The target was an ATP-dependent protease La domain protein from Solirubrobacterales, possibly a single domain of it. The site was a largely acidic surface formed by two helical stretches and the loop between them.

Target sequence: MFLEDDEAEELVDEEAQSEAREAYAELVEQATDKELTPEELAELSAYGMAATVDFGLDAKQGLLDLRSENARLRLVTRLFRAATKRLDFIERAQARARSNGKVRFG

Starting nanobody (VHH): EVQLVESGGGLVQAGGSLGLSCSASGLTSRIYRMGWYRQAPGKQREFVARISSFGRAKYADTVKGRFTISRDNAKNTVYLQMNSLKPEDTAVYYCSSFTFSGKEYWGQGTLVTVSS

Folding the sequences together gives this model.
């Protein structure tokens, strides 16, 4: 038995889904210190994950223009990873600023 | 087919230490959390410790300060270092795995006996 190409193209790519959910979970843990539950993860789509994060209108419009869930999953993966990098950069910059401000000579 | 295999169980004197490990194989999705539960004879299974793929660990109050959970993401392996063991720690210890697909998997358990 074999699947037709059209049916195979409509299937969710499990690697893309896992990658997107991983990138999302990392962002959520870093930003909120909260773990996702099994029930939450089982229901996450690209739209569902994107709805909880403030990407701005251009990124959300780009997501809405995609016709494929797999394409949306790959896009949100890149967006979440970029957001996590920005958050990490901000946190490191804040840690340096607090260290300089808390170090007193005298 | 997903399999979780625990190892490291055995007999140890009270006050002693023991290390458990659990390896996952056959996965089609990435692991989010791995953890340990335990069940003593005649008692309900209880949470011991868990750790996410990002390194966030949580512990039951009864083991905090004595047990340390860690993981090697590349090997899909979780470890539980148990120190200052008490007879009350005697149980079958079960490994659990929770993937980003939302599926949970369980090992068959490894017996830890702590003698007084």
């Amino acid at each position: 038995m074999f699947l037709e190409d059209d049916e195979a193209e409509e299937l969710v790519d499990e690697e893309a889904q896992s990658e997107a959910r991983e990138a999302y979970a990392e962002l959520v843990e870093q930003a909120t210190d909260k773990e996702l539950t099994p029930e939450e993860l089982a229901e996450l789509s690209a739209y569902g994950m994107a709805a909880t994060v403030d990407f701005g209108l251009d990124a959300k419009q780009g997501l809405l223009d995609l016709r494929s869930e797999n394409a949306r999953l790959r896009l949100v993966t890149r967006l979440f990873r970029a957001a996590t990098k920005r958050l990490d950069f901000i946190e490191r910059a804040q840690a340096r600023a607090r260290s300089n401000g808390k170090v007193r000579f005298g | 087919e997903v399999q979780l295999v625990e190892s490291g169980g055995g007999l140890v004197q009270a006050g002693g230490s023991l290390g458990l490990s659990c390896s996952a194989s056959g996965l089609t999705s990435r692991i989010y959390r791995m953890g340990w539960y335990r069940q003593a004879p005649g008692k309900q299974r209880e949470f011991v410790a868990r750790i996410s793929s990002f390194g966030r660990a949580k512990y039951a109050d009864t083991v905090k300060g004595r047990f340390t959970i860690s993981r090697d993401n590349a090997k899909n392996t979780v470890y539980l270092q148990m120190n200052s063991l008490k007879p009350e720690d005697t149980a079958v210890y079960y490994c659990s795995s929770f993937t980003f697909s939302g599926k949970e998997y369980w090992g068959q358990g490894t017996l830890v006996t702590v003698s007084s």

Residues are numbered sequentially along each chain, not by an antibody scheme. All structures and outcomes were predicted rather than measured, and real binding may differ. Each mutant was compared with its parent, the best design up to that point, and its replacements were discarded unless stated otherwise.

The CDR2 mutant R50H/S52Y was expected to be a weaker binder than the starting design. His50 scarcely reached target Glu35, with which Arg50 had formed a salt bridge. Tyr52 hydrogen-bonded to Glu35 and lay against target Glu29, but the bonds from binder positions 32 and 52 to Glu29 disappeared.

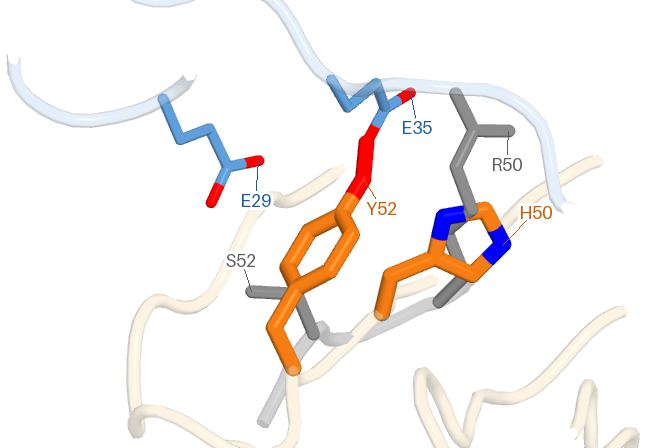
R50H and S52Y beside target Glu29 and Glu35, with old side chains gray, new ones orange and target residues blue. In every panel, a dashed line is a polar contact in that particular model; some don't hold up in repeat predictions, and the text doesn't count them.

Combining Y32L in CDR1 with F100Y in CDR3 was computed to be highly unfavorable. In the parent, both rings rested on target Ala25 and Leu41, and Tyr32 hydrogen-bonded to Glu29 and the Leu36 backbone. The mutant could not be placed reliably, leaving no new contacts to interpret.

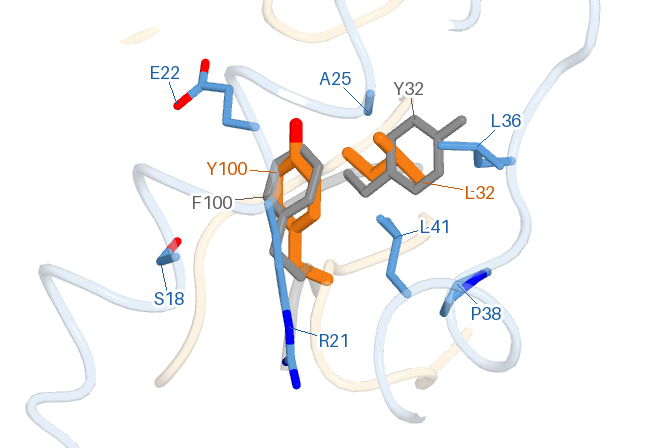
Y32L and F100Y near target Arg21, Ala25, Leu36 and Leu41.

With R33Y in CDR1 and F98Y in CDR3, the nanobody was expected to be a stronger binder, and it became the parent. Tyr33 traded a salt bridge with target Glu35 for packing against that residue and a hydrogen bond to the Leu36 backbone. Tyr98 stayed against target Pro38 and Leu41 and added a bond to the Pro38 backbone. Binder Ser101 and Lys103 also engaged target Glu14. The contributions of the two replacements could not be separated.

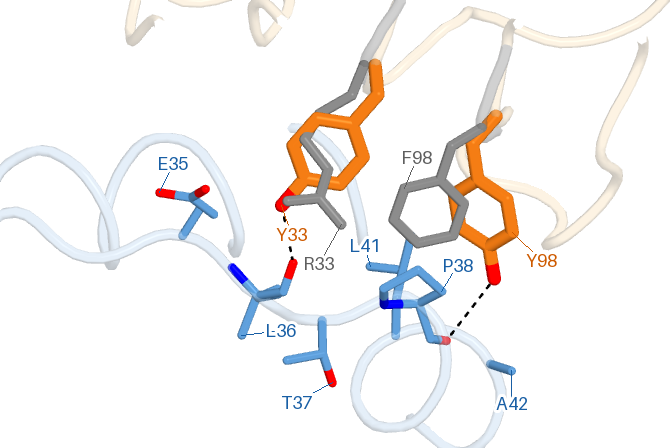
R33Y and F98Y near target Glu35, Leu36, Pro38 and Leu41.

F100I alone gave what was expected to be a much weaker binder. Phe100 had lain across target Ser18, Arg21, Glu22 and Leu41, whereas the mutant had no dependable binding mode. A branched aliphatic side chain apparently could not stand in for a flat ring spanning both helices.

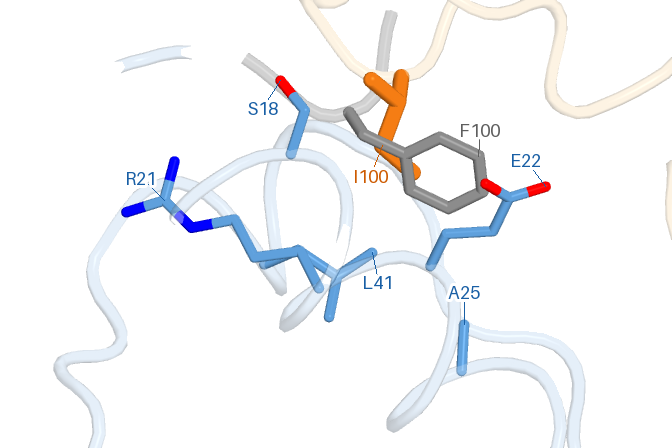
F100I among target Ser18, Arg21, Glu22 and Leu41.

The CDR2 pair F54Y/R56N was computed to be strongly unfavorable. Tyr54 kept most of the phenylalanine's packing and bonded to the backbone of target Glu22. Asn56, however, offered only a hydrogen bond to target Glu29, where arginine had formed salt bridges with Glu29 and Asp33. Losing that charge beside an acidic loop plausibly contributed.

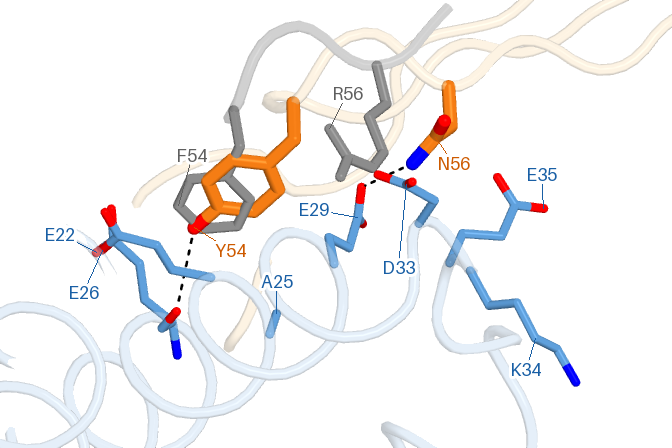
F54Y and R56N near target Glu22, Glu26, Glu29 and Asp33.

A weaker binder was expected from S52F with R56Y. Phe52 leaned on target Glu35 but lacked serine's hydrogen bond to Glu29. Tyr56 bonded to target Gln30 in place of the arginine's salt bridges, and the nanobody shifted on the site, perhaps to accommodate the two rings.

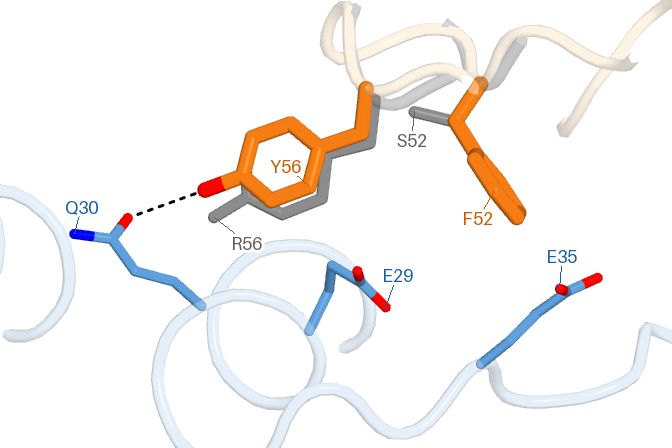
S52F and R56Y near target Glu29, Gln30 and Glu35, with the parent superposed on the mutant.

In CDR3, G102Y was computed to be very unfavorable. Gly102 had made no lasting contact with the target, and the mutant yielded no credible complex, so contacts did not explain the result. The loop may have needed glycine's small size or backbone freedom.

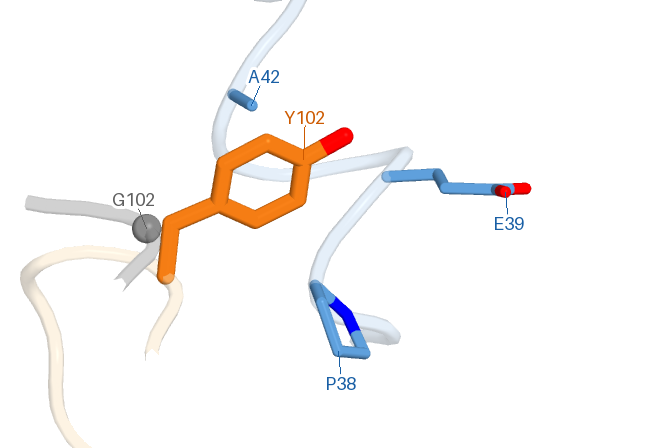
G102Y near target Pro38, Glu39 and Ala42.

The R30K/F100E mutant was expected to be a far weaker binder. In the parent, Arg30 of CDR1 paired with target Glu15, Glu19 and Glu22, while Phe100 bridged the helices. No trustworthy arrangement emerged for the mutant. A carboxylate in place of the ring, close to target Glu22, was a likely cause given the F100I result, although the lysine may have contributed.

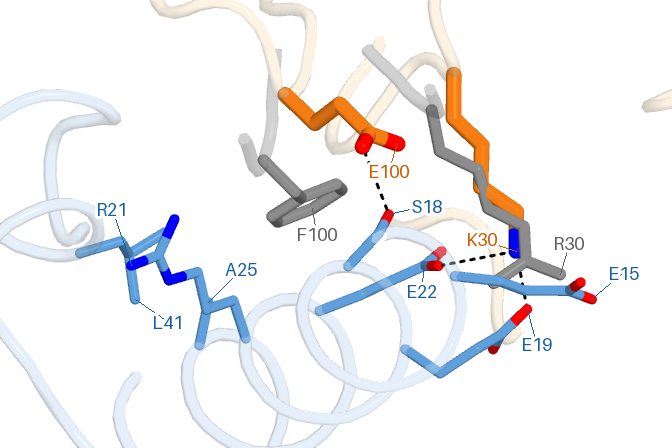
R30K and F100E near target Glu15, Glu19, Arg21, Glu22 and Leu41.

S29T together with F54Y was computed to be markedly unfavorable. Thr29 gained contact with target Glu14 and Ser18, and Tyr54 added hydrogen bonds to the backbone of target Glu22 and Glu26, while binder Arg30 lost its salt bridge to Glu15. These changes did not readily account for so large an effect.

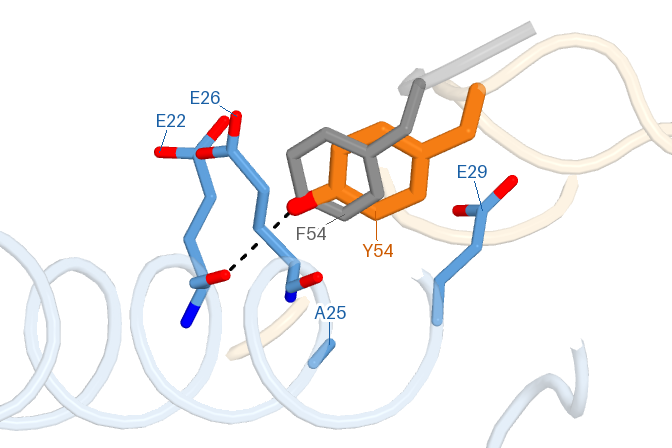
F54Y against target Glu22, Ala25, Glu26 and Glu29.

The single replacement Y33I was expected to give a weaker binder. Isoleucine touched target Pro38 but gave up the tyrosine's packing against Glu35 and its bond to the Leu36 backbone. This suggested that the target loop was better served by a long aromatic side chain with a polar tip than by hydrophobic bulk alone.

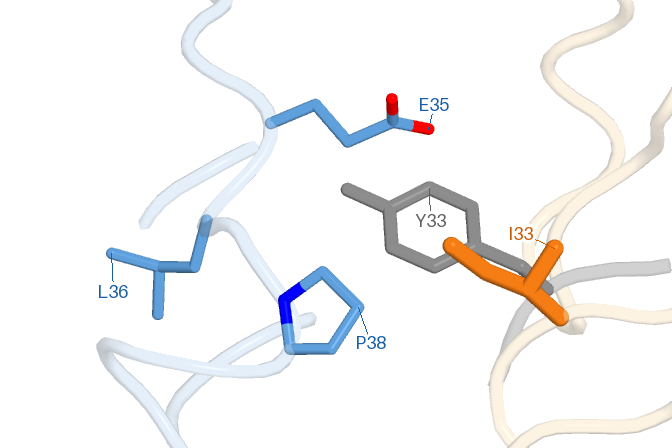
Y33I beside target Glu35, Leu36 and Pro38.

Pairing Y32F with S52D was computed to be highly unfavorable. Phe32 remained against target Leu36 and Leu41 but, lacking a hydroxyl, bonded to neither Glu29 nor the Leu36 backbone. Asp52 lost serine's bond to Glu29 and brought a negative charge near target Glu35. Both the missing bonds and repulsion probably mattered.

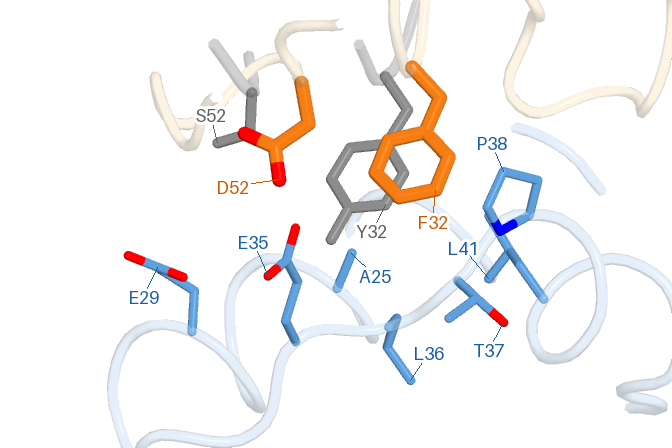
Y32F and S52D near target Glu29, Glu35, Leu36 and Leu41.

The mutant carrying Y32R and S52N was expected to be a weaker binder. Arg32 preserved the bond to the backbone of target Leu36, but not the ring's packing against Ala25, Leu36 and Leu41. The nanobody moved, leaving Asn52 only grazing target Glu29. Positive charge seemed a poor substitute for a ring on this nonpolar patch.

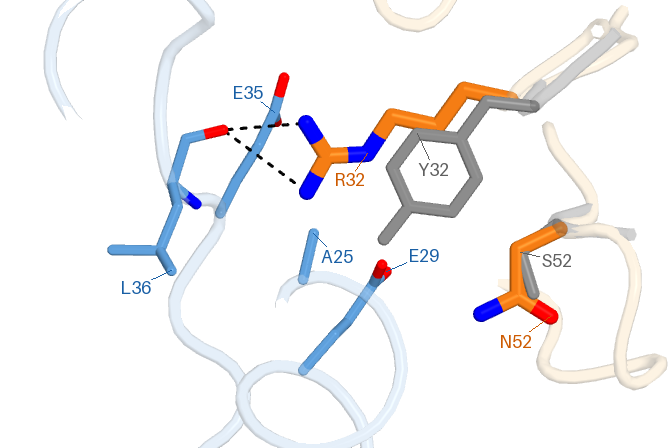
Y32R and S52N near target Ala25, Glu29, Glu35 and Leu36, with the parent superposed on the mutant.

R30Y with R56Y was computed to be unfavorable. Tyr30 lay along target Glu15, Ser18 and Glu19, hydrogen-bonding to the last, and Tyr56 rested on target Glu29. The salt bridges of both arginines were gone, and the new contacts apparently did not compensate.

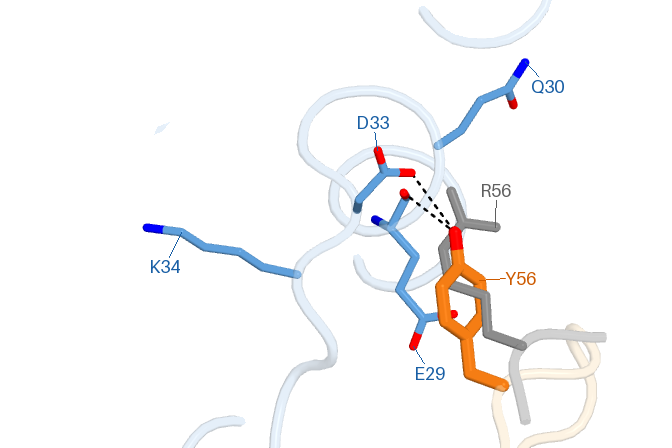
R56Y near target Glu29, Gln30, Asp33 and Lys34.

R30S and S52N together were expected to give a stronger binder, and both were carried forward. Ser30 replaced the arginine's salt bridges with a hydrogen bond to target Glu22 and removed a positive charge from near target Arg81. Asn52 bonded to both Glu29 and Glu35 of the target, where serine had reached only Glu29. Binder Tyr33 also gained a bond to Glu35, although Tyr32 lost its bond to Glu29. Relieved repulsion, the wider polar network or both could have been responsible.

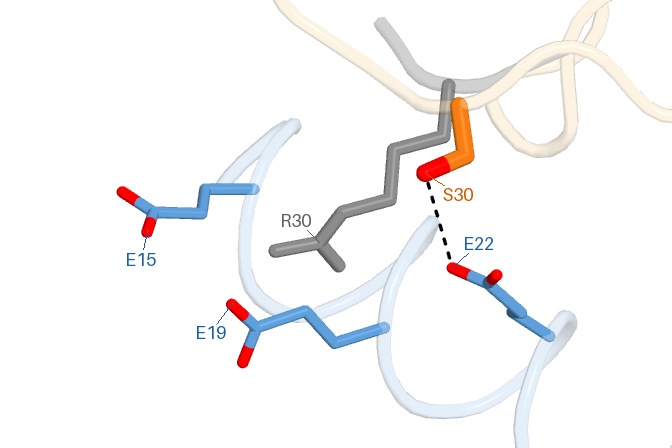
R30S near target Glu15, Glu19 and Glu22.

The T28I/N52T mutant was computed to be roughly neutral. Binder position 28 lost only a marginal contact with target Glu14. Thr52 bonded to target Glu29 but not Glu35, while binder Tyr32 regained its bond to Glu29, suggesting that compact, neutral polar residues could support comparable networks here.

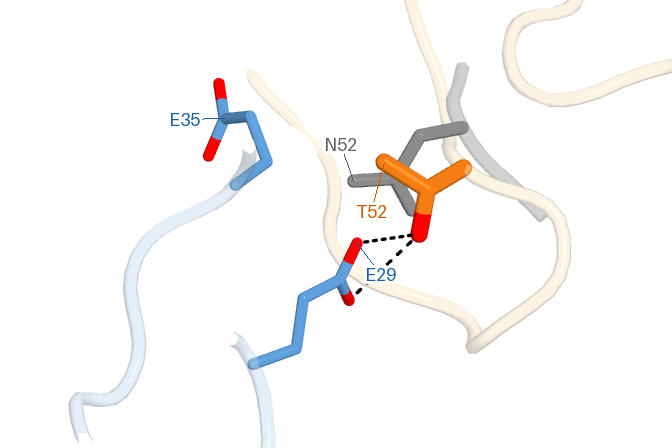
N52T beside target Glu29 and Glu35.

In CDR3, S101T was computed to be favorable, and this mutant became the parent. Serine had touched and hydrogen-bonded to target Glu14. Threonine lost that bond but packed against both Glu14 and Ser18, so its extra methyl group probably improved the fit to the helix.

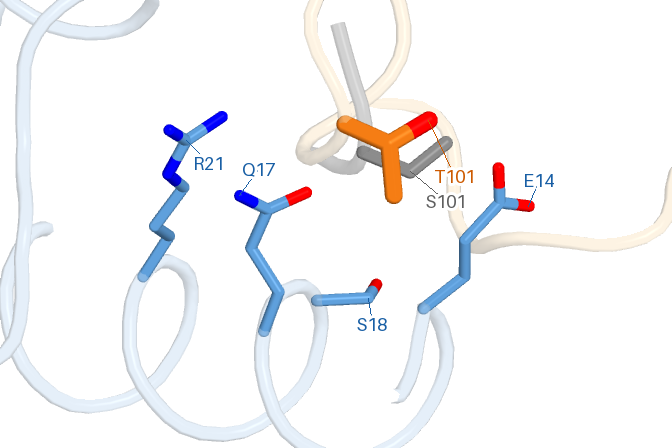
S101T near target Glu14, Gln17, Ser18 and Arg21.

Y98L was expected to leave binding about unchanged and was not retained. Leucine still covered target Pro38 and Leu41, without the tyrosine's bond to the Pro38 backbone. Nonpolar contact therefore seemed to be the main requirement at this position.

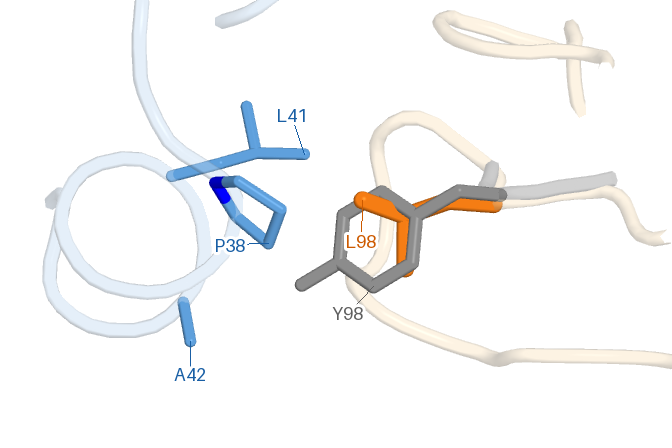
Y98L against target Pro38, Leu41 and Ala42.

The combination of F54R and K58P was computed to be unfavorable. Arg54 formed salt bridges with target Glu26 and Glu29 but lost the ring's contact with Ala25. Pro58 brushed target Glu35, whereas lysine had made no steady contact, and binder Tyr33 lost its bond to that glutamate. Either poorer packing or a backbone constrained by proline may have outweighed the new charge pairs.

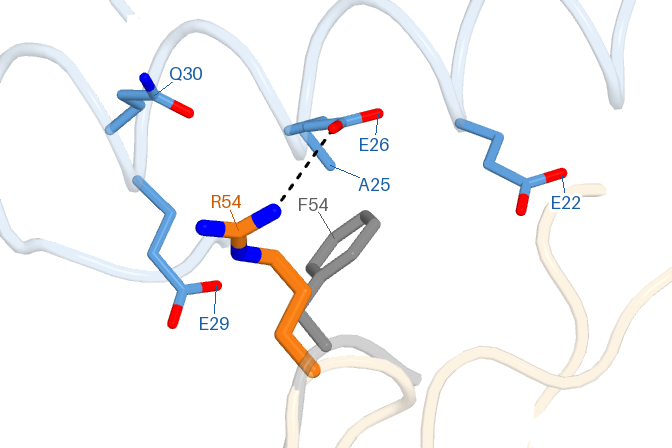
F54R near target Ala25, Glu26 and Glu29.

The best design overall carried R30S, R33Y, S52N, F98Y and S101T. It was expected to be a much stronger binder than the starting nanobody, and its interface was predicted with confidence.

Final sequence: EVQLVESGGGLVQAGGSLGLSCSASGLTSSIYYMGWYRQAPGKQREFVARINSFGRAKYADTVKGRFTISRDNAKNTVYLQMNSLKPEDTAVYYCSSYTFTGKEYWGQGTLVTVSS

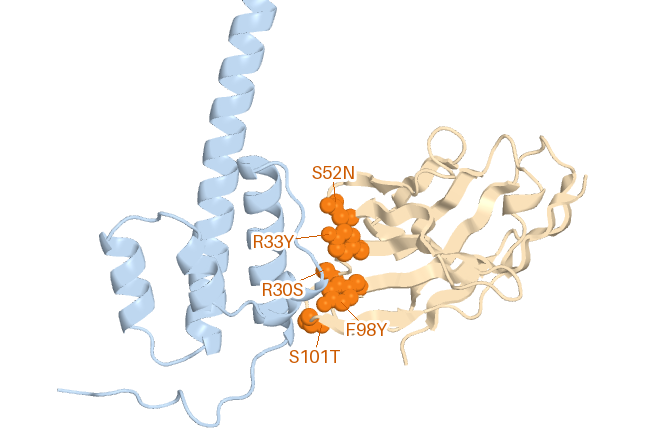
The whole final complex, with the target pale blue, the binder pale orange and the side chains that differ from the start as orange spheres.

Despite the acidity of the site, the predictions favored an aromatic core on the binder: Tyr32 and Tyr33 bonding to the backbone of target Leu36, Phe54 lying over target Ala25 and its neighboring glutamates, and Phe100 spanning the helices. Every mutant that replaced one of these fared worse, although only positions 33 and 100 were tested alone. Binder position 98 accepted tyrosine or leucine over target Pro38 and Leu41, and threonine was preferred to serine at 101.

Around this core, the favored designs kept binder Arg50, Arg56 and Lys103 opposite target Glu35, Glu29/Asp33 and Glu14, respectively, whereas position 30 did not need a charge. Position 52 was best served by a compact, neutral hydrogen-bonding residue such as asparagine or threonine. The predictions argued against bulk at Gly102 and, on the evidence of paired replacements, against rings at 52, loss of the charge at 56, and acidic side chains facing the target's glutamates.